# Designing a minibinder for a UspA domain

The target is a UspA domain-containing protein, a member of the universal stress protein family. Its site combines a hydrophobic surface, rich in methionine, proline and aromatic residues, with an acidic rim and loops whose backbone is available for hydrogen bonding.

Target sequence: MGRIVVGVDGSDSSIKALHWAVRQAELTGATVEAVNSWEYPATSWASMMPGMPEDFDPQALATVSLNEALEEALGAGGAAGVSKVVVIGNPAQALLDRAQGADLLVVGARGHTGLKATLLGSVSLHVTQHAPCPVTVVRD

Starting binder, a helical miniprotein of 64 residues: MSEAEKIFNMAMLIVRYYRRGKMSRERLALFLRGVLEHIPPEELEYYLEDDKEVKEAFEEVLGQ

Predicted complex (target, then binder):
Amino acid sequence: MGRIVVGVDGSDSSIKALHWAVRQAELTGATVEAVNSWEYPATSWASMMPGMPEDFDPQALATVSLNEALEEALGAGGAAGVSKVVVIGNPAQALLDRAQGADLLVVGARGHTGLKATLLGSVSLHVTQHAPCPVTVVRD
Amino acid sequence: MSEAEKIFNMAMLIVRYYRRGKMSRERLALFLRGVLEHIPPEELEYYLEDDKEVKEAFEEVLGQ
């Protein structure tokens, strides 16, 4: 029995990756850990969101996003056995850290629609090059 | 991650904040105009093809 780590940011690619990871876990008896992360843009954030509301909470929103992605990928109640992790910081590093000791890391490809199907987002490219375990990149 | 990628990842959270009734349409429009200003158009189209929620928000709020 193994552990599958999957990156989920709520994009269409990541929801497909999540669905694939859970299907794989069901077939192999593995557990699933879904990882989301967030960070503020460095130089533009203040100018784009002046007077940010007091209740704006990216951690809570990333958690809601992860829950919504699980529900979309798996249906209501289908995510009961999925562990959820939300990290502040670089998403590639978060995935690599969580993948330590995992049997498989799963990520979406990003950018296959209307463009080259082989283009990877920067996170997927980085983790493919550096992961401590096998990586599956899920295409549409 | 590039600055453009960080901006778009934050846009995904901001759009969800808006959809939950926590932000006015006018405030979202201001933020999305900022996205247009900070992400090159070709790169933004690349991201939007992979995120229907954000794409719909642009269409709804800015008419694009």

All structures and outcomes here are computed, and none has been tested in the laboratory. Each mutant is built on and compared with the incumbent, the best design so far. Mutations are always in the binder, and target residues are identified as such.

## The first helix and neighboring contacts

What happens with Y17→R, on the first helix beside target D55?

Prediction: The calculation disfavors it. Tyrosine hydrogen-bonds to target D55 while lying against P53, F56 and L61. Arginine forms a salt bridge with the aspartate but leaves target F56 and L61, suggesting that a charge pair cannot replace the ring's packing.

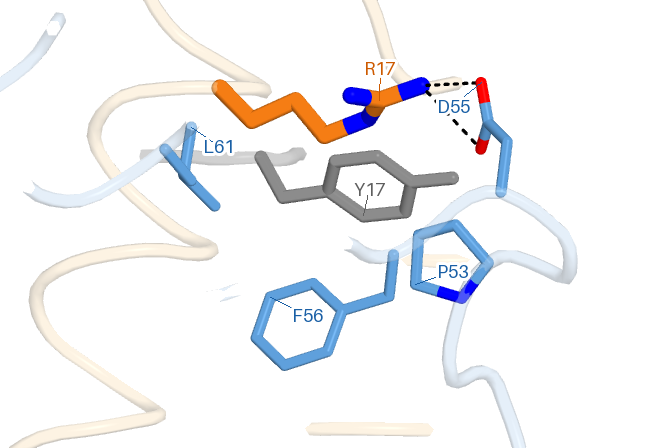
Y17→R near target P53, D55, F56 and L61, with the old side chain gray, the new one orange and target residues blue. Dashes in these pictures mark polar contacts in a single prediction; the description keeps to bonds found in a majority of the models.

Does shortening an acidic side chain, E3→D, matter?

Prediction: Modelled binding is about unchanged, and E3 stays. Both acids hydrogen-bond to the target loop from A42 to S44, which seems to accept a carboxylate at either length.

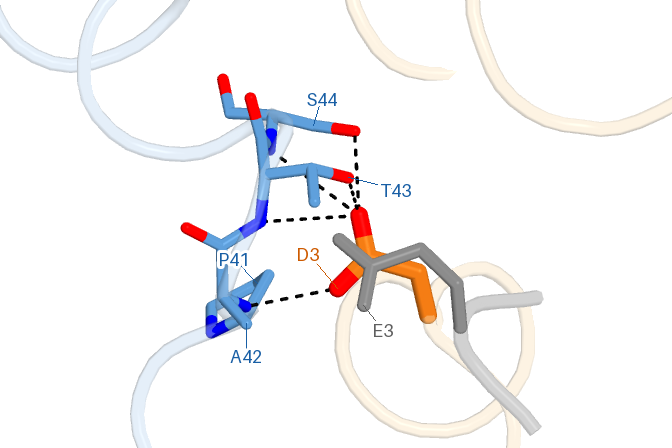
E3→D beside target P41, A42, T43 and S44.

How does the first helix take N9→M + L13→I?

Prediction: The mutant comes out level with the incumbent and is not kept. M9 reaches target P91, while I13 trades target A62 for F56 within the same hydrophobic patch. The mutations may each be neutral, or they may cancel.

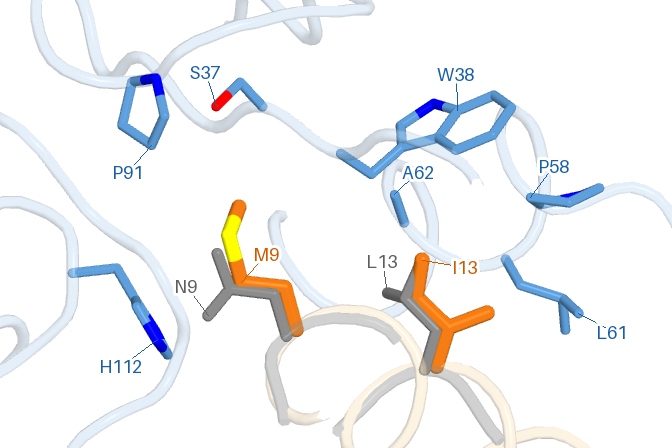
N9→M + L13→I among target W38, P58, L61, A62 and P91.

What about removing positive charges with R27→M + K52→Y?

Prediction: The calculation has no clear preference, so the incumbent stands. Position 27 gives up target M49 and a hydrogen bond to the target's P50 backbone, and position 52 draws away from target D12. Binder L30 now meets that proline, perhaps compensating.

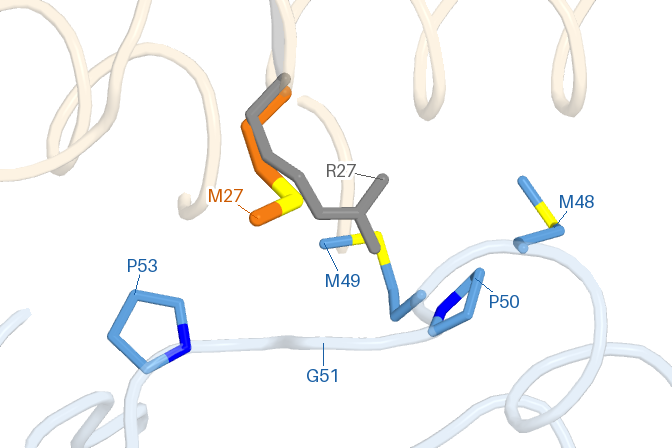
R27→M near target M49, P50 and G51.

How do the smaller side chains of M1→V + V35→T fare?

Prediction: Together they are expected to impair binding. V1 still rests on target P91, but the more polar T35, on the second helix, only grazes target M48. That lost packing is a plausible cause, though neither mutation is tested alone.

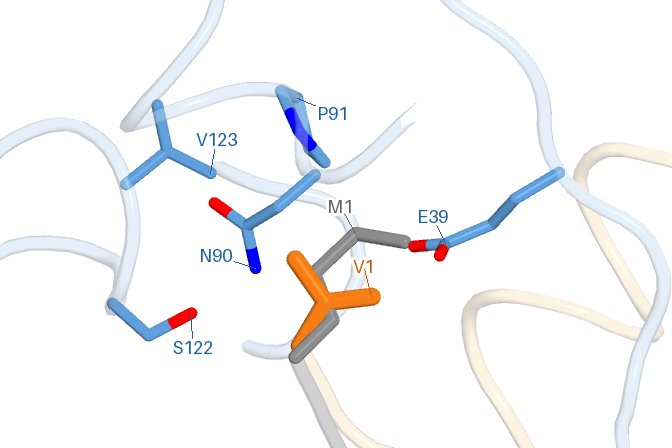
M1→V near target N90, P91 and S122.

What follows from R16→I, on the first helix facing target E68?

Prediction: The calculation strongly favors it, and it becomes the incumbent. Arginine touches target S65 and forms a salt bridge with E68. Isoleucine instead settles against L61, V64 and S65 on that target helix. Covering this largely nonpolar surface probably repays the lost charge pair, especially as binder R20 still pairs with the glutamate.

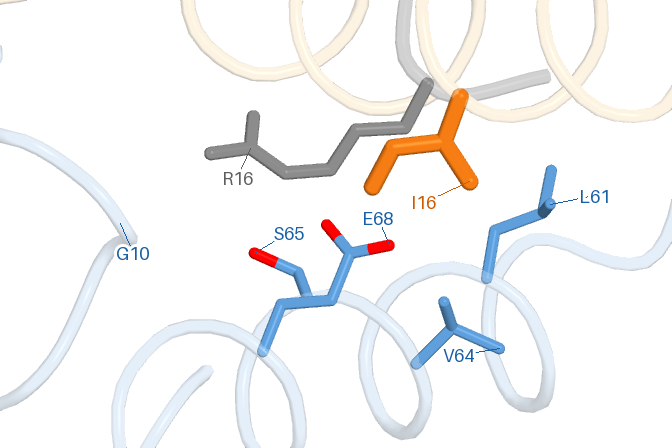
R16→I opposite target L61, V64, S65 and E68.

## Around the target's methionine-rich stretch

What does an aromatic ring do on the second helix, with R27→F?

Prediction: It is predicted to impair binding. In the incumbent, arginine hydrogen-bonds to the backbone of target P50 and G51. Phenylalanine cannot, and scarcely meets the loop. Since methionine was tolerated in an earlier pair, the ring's poor fit may matter alongside the lost bonds.

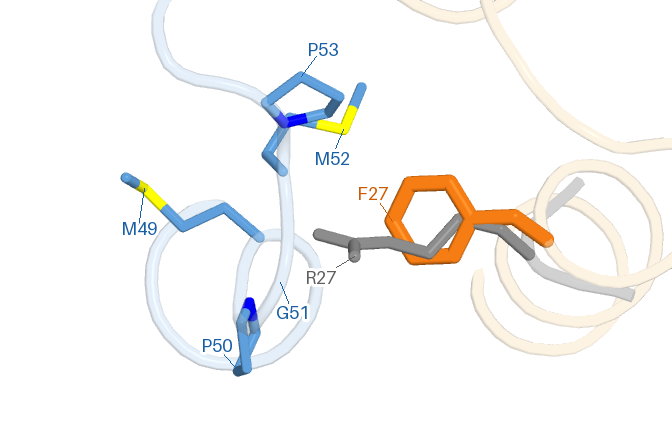
R27→F beside target P50, G51 and M52.

How does M10→Y + K22→S compare?

Prediction: This mutant is disfavored. Methionine nestles among target Y40, P41, W45 and F56, whereas tyrosine loses the tryptophan. In the binder's following loop, serine gives up lysine's salt bridge with target D55. Either loss could be responsible.

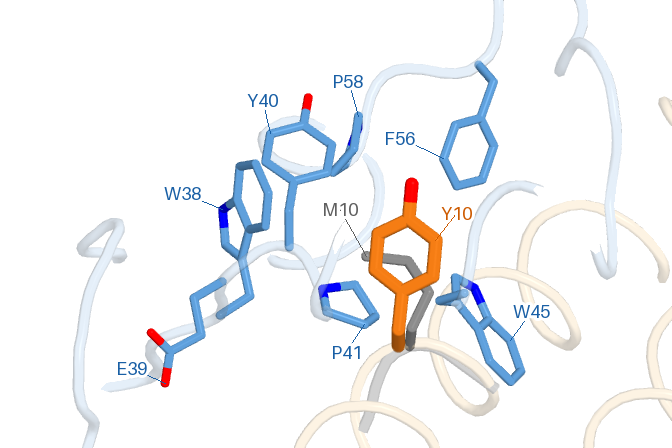
M10→Y among target Y40, P41, W45 and F56.

And what of M10→L by itself?

Prediction: The calculation strongly disfavors it. Leucine touches the same target residues as methionine, so its contacts alone do not explain the result. Its branched shape may shift the helix, consistent with binder E3 and N9 losing hydrogen bonds to target S44 and S37, respectively.

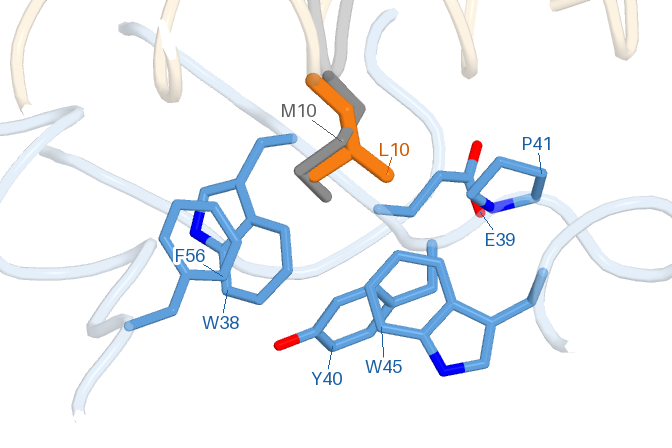
M10→L among target Y40, P41, W45 and F56.

What comes of K6→R + Y47→A, on the first and third helices?

Prediction: The pair is predicted to improve binding, and both mutations enter the incumbent. Arginine keeps lysine's packing against target E39 and P41 and adds a salt bridge to the glutamate. Position 47 has little contact before or after. The bridge is an attractive explanation, but the credit cannot be divided.

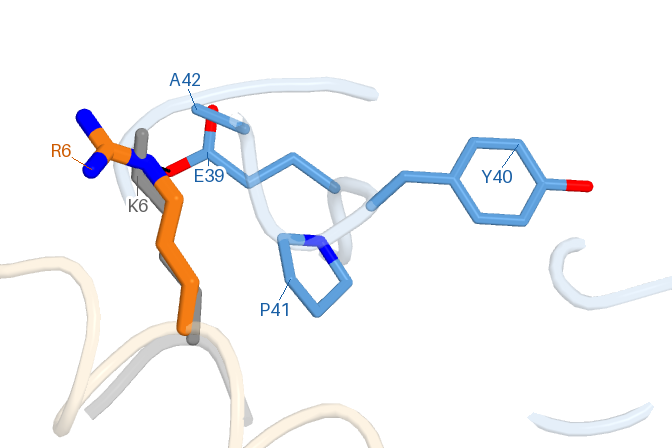
K6→R beside target E39 and P41.

How does the interface respond to the leucines of N9→L + F31→L?

Prediction: Modelled binding is greatly impaired. F31 covers target M48 and M49, while L31 lies over target G51 and M52 instead. Binder I14 and M23 also lose target M49, and L9 merely brushes target H112. Uncovering the methionines is the likelier cause, although L9 may contribute.

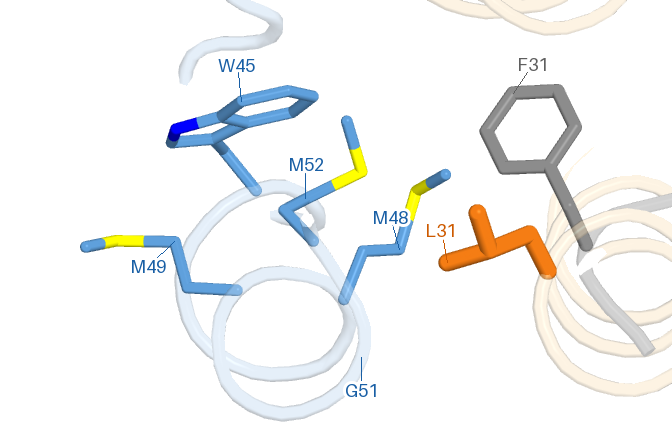
F31→L near target M48, M49, G51 and M52.

Does H38→L + K52→R make a difference?

Prediction: The calculation disfavors the pair. L38 retains target M48 but loses S44, and R52 does not reproduce lysine's salt bridges to target D12 and E72. Whichever matters more, conserving a charge does not guarantee conserving its partners.

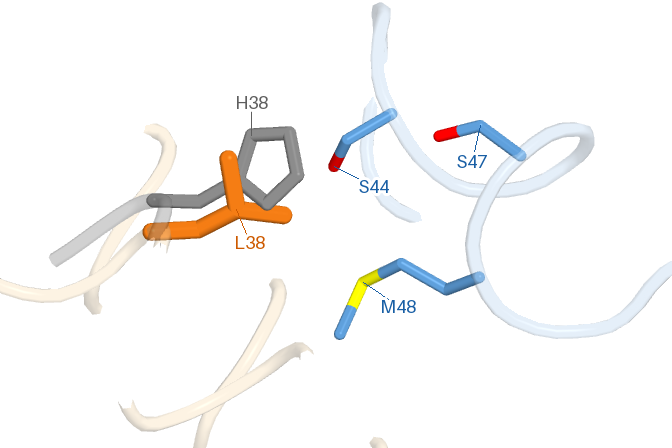
H38→L beside target S44, S47 and M48.

## The loops bordering the site

What if a binder loop acquires a ring, through D51→F?

Prediction: The result is about even, and D51 stays. Phenylalanine lies along target D9, G10 and S11, where aspartate hardly engages. Meanwhile binder V35 loses target M48 and binder E53 approaches the like-charged target E68, possibly offsetting the gain.

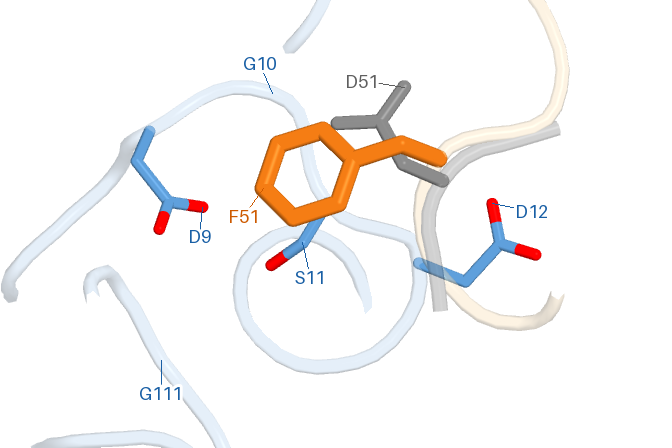
D51→F near target D9, G10, S11 and D12.

What is the effect of enlarging a first-helix residue with I7→W?

Prediction: Binding is expected to suffer. Tryptophan keeps isoleucine's contacts with target P41 and M48 and adds S44 and W45. However, binder E3 loses its hydrogen bonds to target S44, and binder L13 leaves target W38. The bulky ring appears to displace useful neighbors.

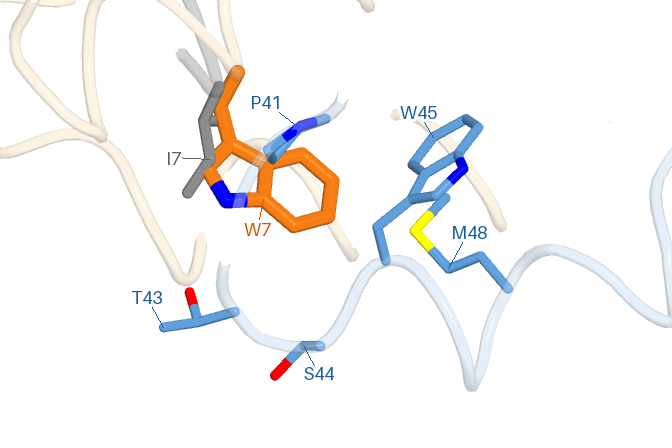
I7→W among target P41, S44, W45 and M48.

How does D50→F fare, given that this third-helix aspartate sits near the like-charged target D12?

Prediction: It is strongly disfavored by the calculation. Aspartate makes a backbone hydrogen bond with target D12 and bonds to both backbone and side chain of target S13. Phenylalanine simply leans on target D12. The polar network seems worth more than relief from repulsion.

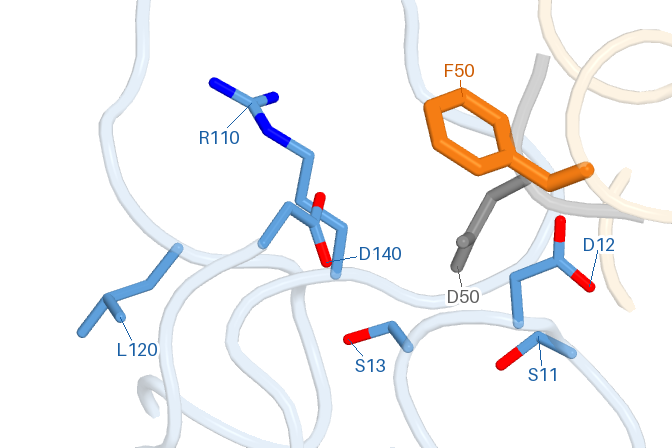
D50→F beside target D12, S13 and R110.

What about a small polar residue there, in F8→W + D50→S?

Prediction: This combination is predicted to impair binding. Serine also loses the network at target D12 and S13. Unlike F8, W8 engages target H112 and T113, hydrogen-bonding to the histidine. That may soften the loss, but its separate effect is unknown.

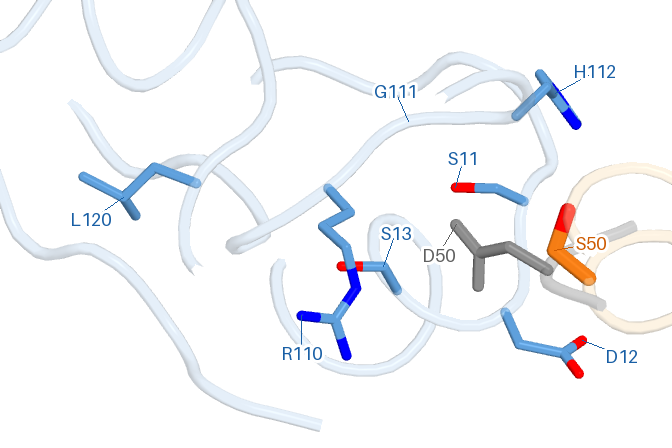
D50→S near target D12, S13 and H112.

And a longer polar residue, in M23→I + D50→Q?

Prediction: A large loss of binding is predicted. Glutamine touches target D12 without restoring the hydrogen bonds. Position 23 moves from target M49 to P53, and binder K22 loses its bridge to target D55. Both mutations may count, but the broken network is common to every replacement of D50.

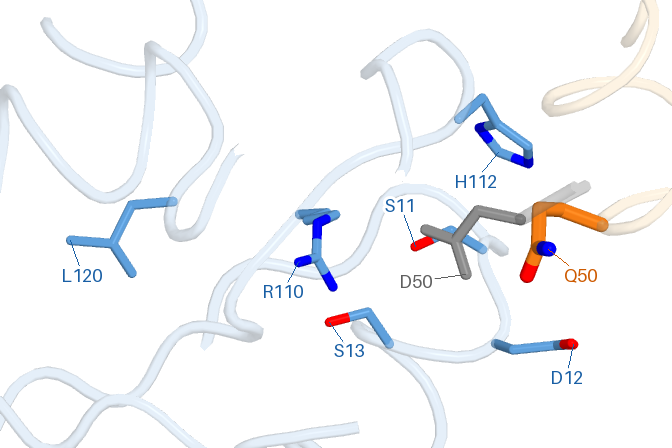
D50→Q beside target D12, S13 and R110.

What does R27→F + Y46→D do across the second and third helices?

Prediction: The calculation disfavors it. F27 again forfeits the bonds to target P50 and G51. Y46 lies against target R110, K116 and A117, whereas aspartate meets only target G114. Because R27→F is already disfavored alone, the cost of Y46→D remains uncertain.

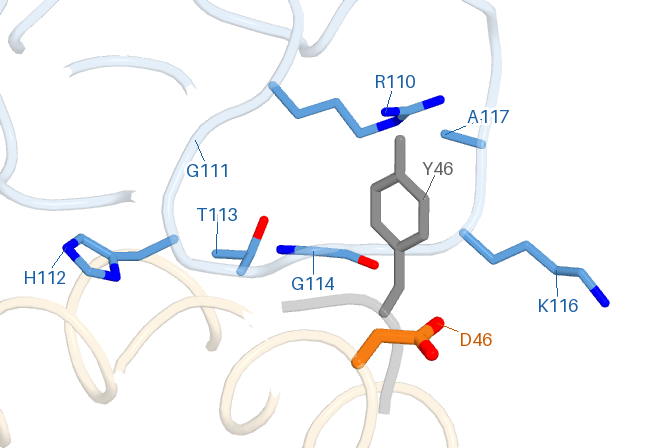
Y46→D near target R110, G114, K116 and A117.

## The whole interface

The best design carries K6→R + R16→I + Y47→A. The calculation strongly favors it over the start and models its interface with confidence.

Final sequence: MSEAERIFNMAMLIVIYYRRGKMSRERLALFLRGVLEHIPPEELEYALEDDKEVKEAFEEVLGQ

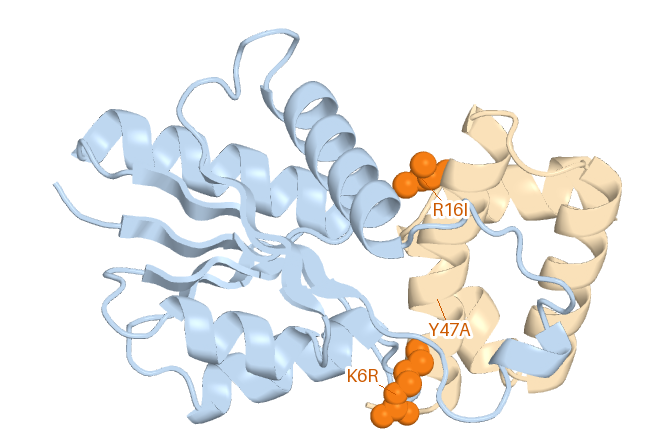
The final complex, with the target pale blue, the binder pale orange and the side chains of K6→R + R16→I + Y47→A as orange spheres.

The predictions favor a closely fitted hydrophobic face on the binder's first helix. It needs isoleucine at 16 against target L61 and V64, flexible methionine at 10 among the target's aromatics, a compact side chain at 7, and tyrosine at 17 for both packing and hydrogen bonding. On the second helix, F31 and V35 cover the target's methionine patch, though their support comes from paired mutations.

Around that core, the calculations prefer aspartate at binder position 50 for target D12 and S13, accept either acid at position 3, and favor arginine over phenylalanine at 27. Binder R6 and K52 plausibly suit the acidic rim. The changes to avoid, by these predictions, are leucine at 10, a bulky ring at 7, arginine at 17, and any that uncover the target's methionines or dismantle the hydrogen bonds of binder D50.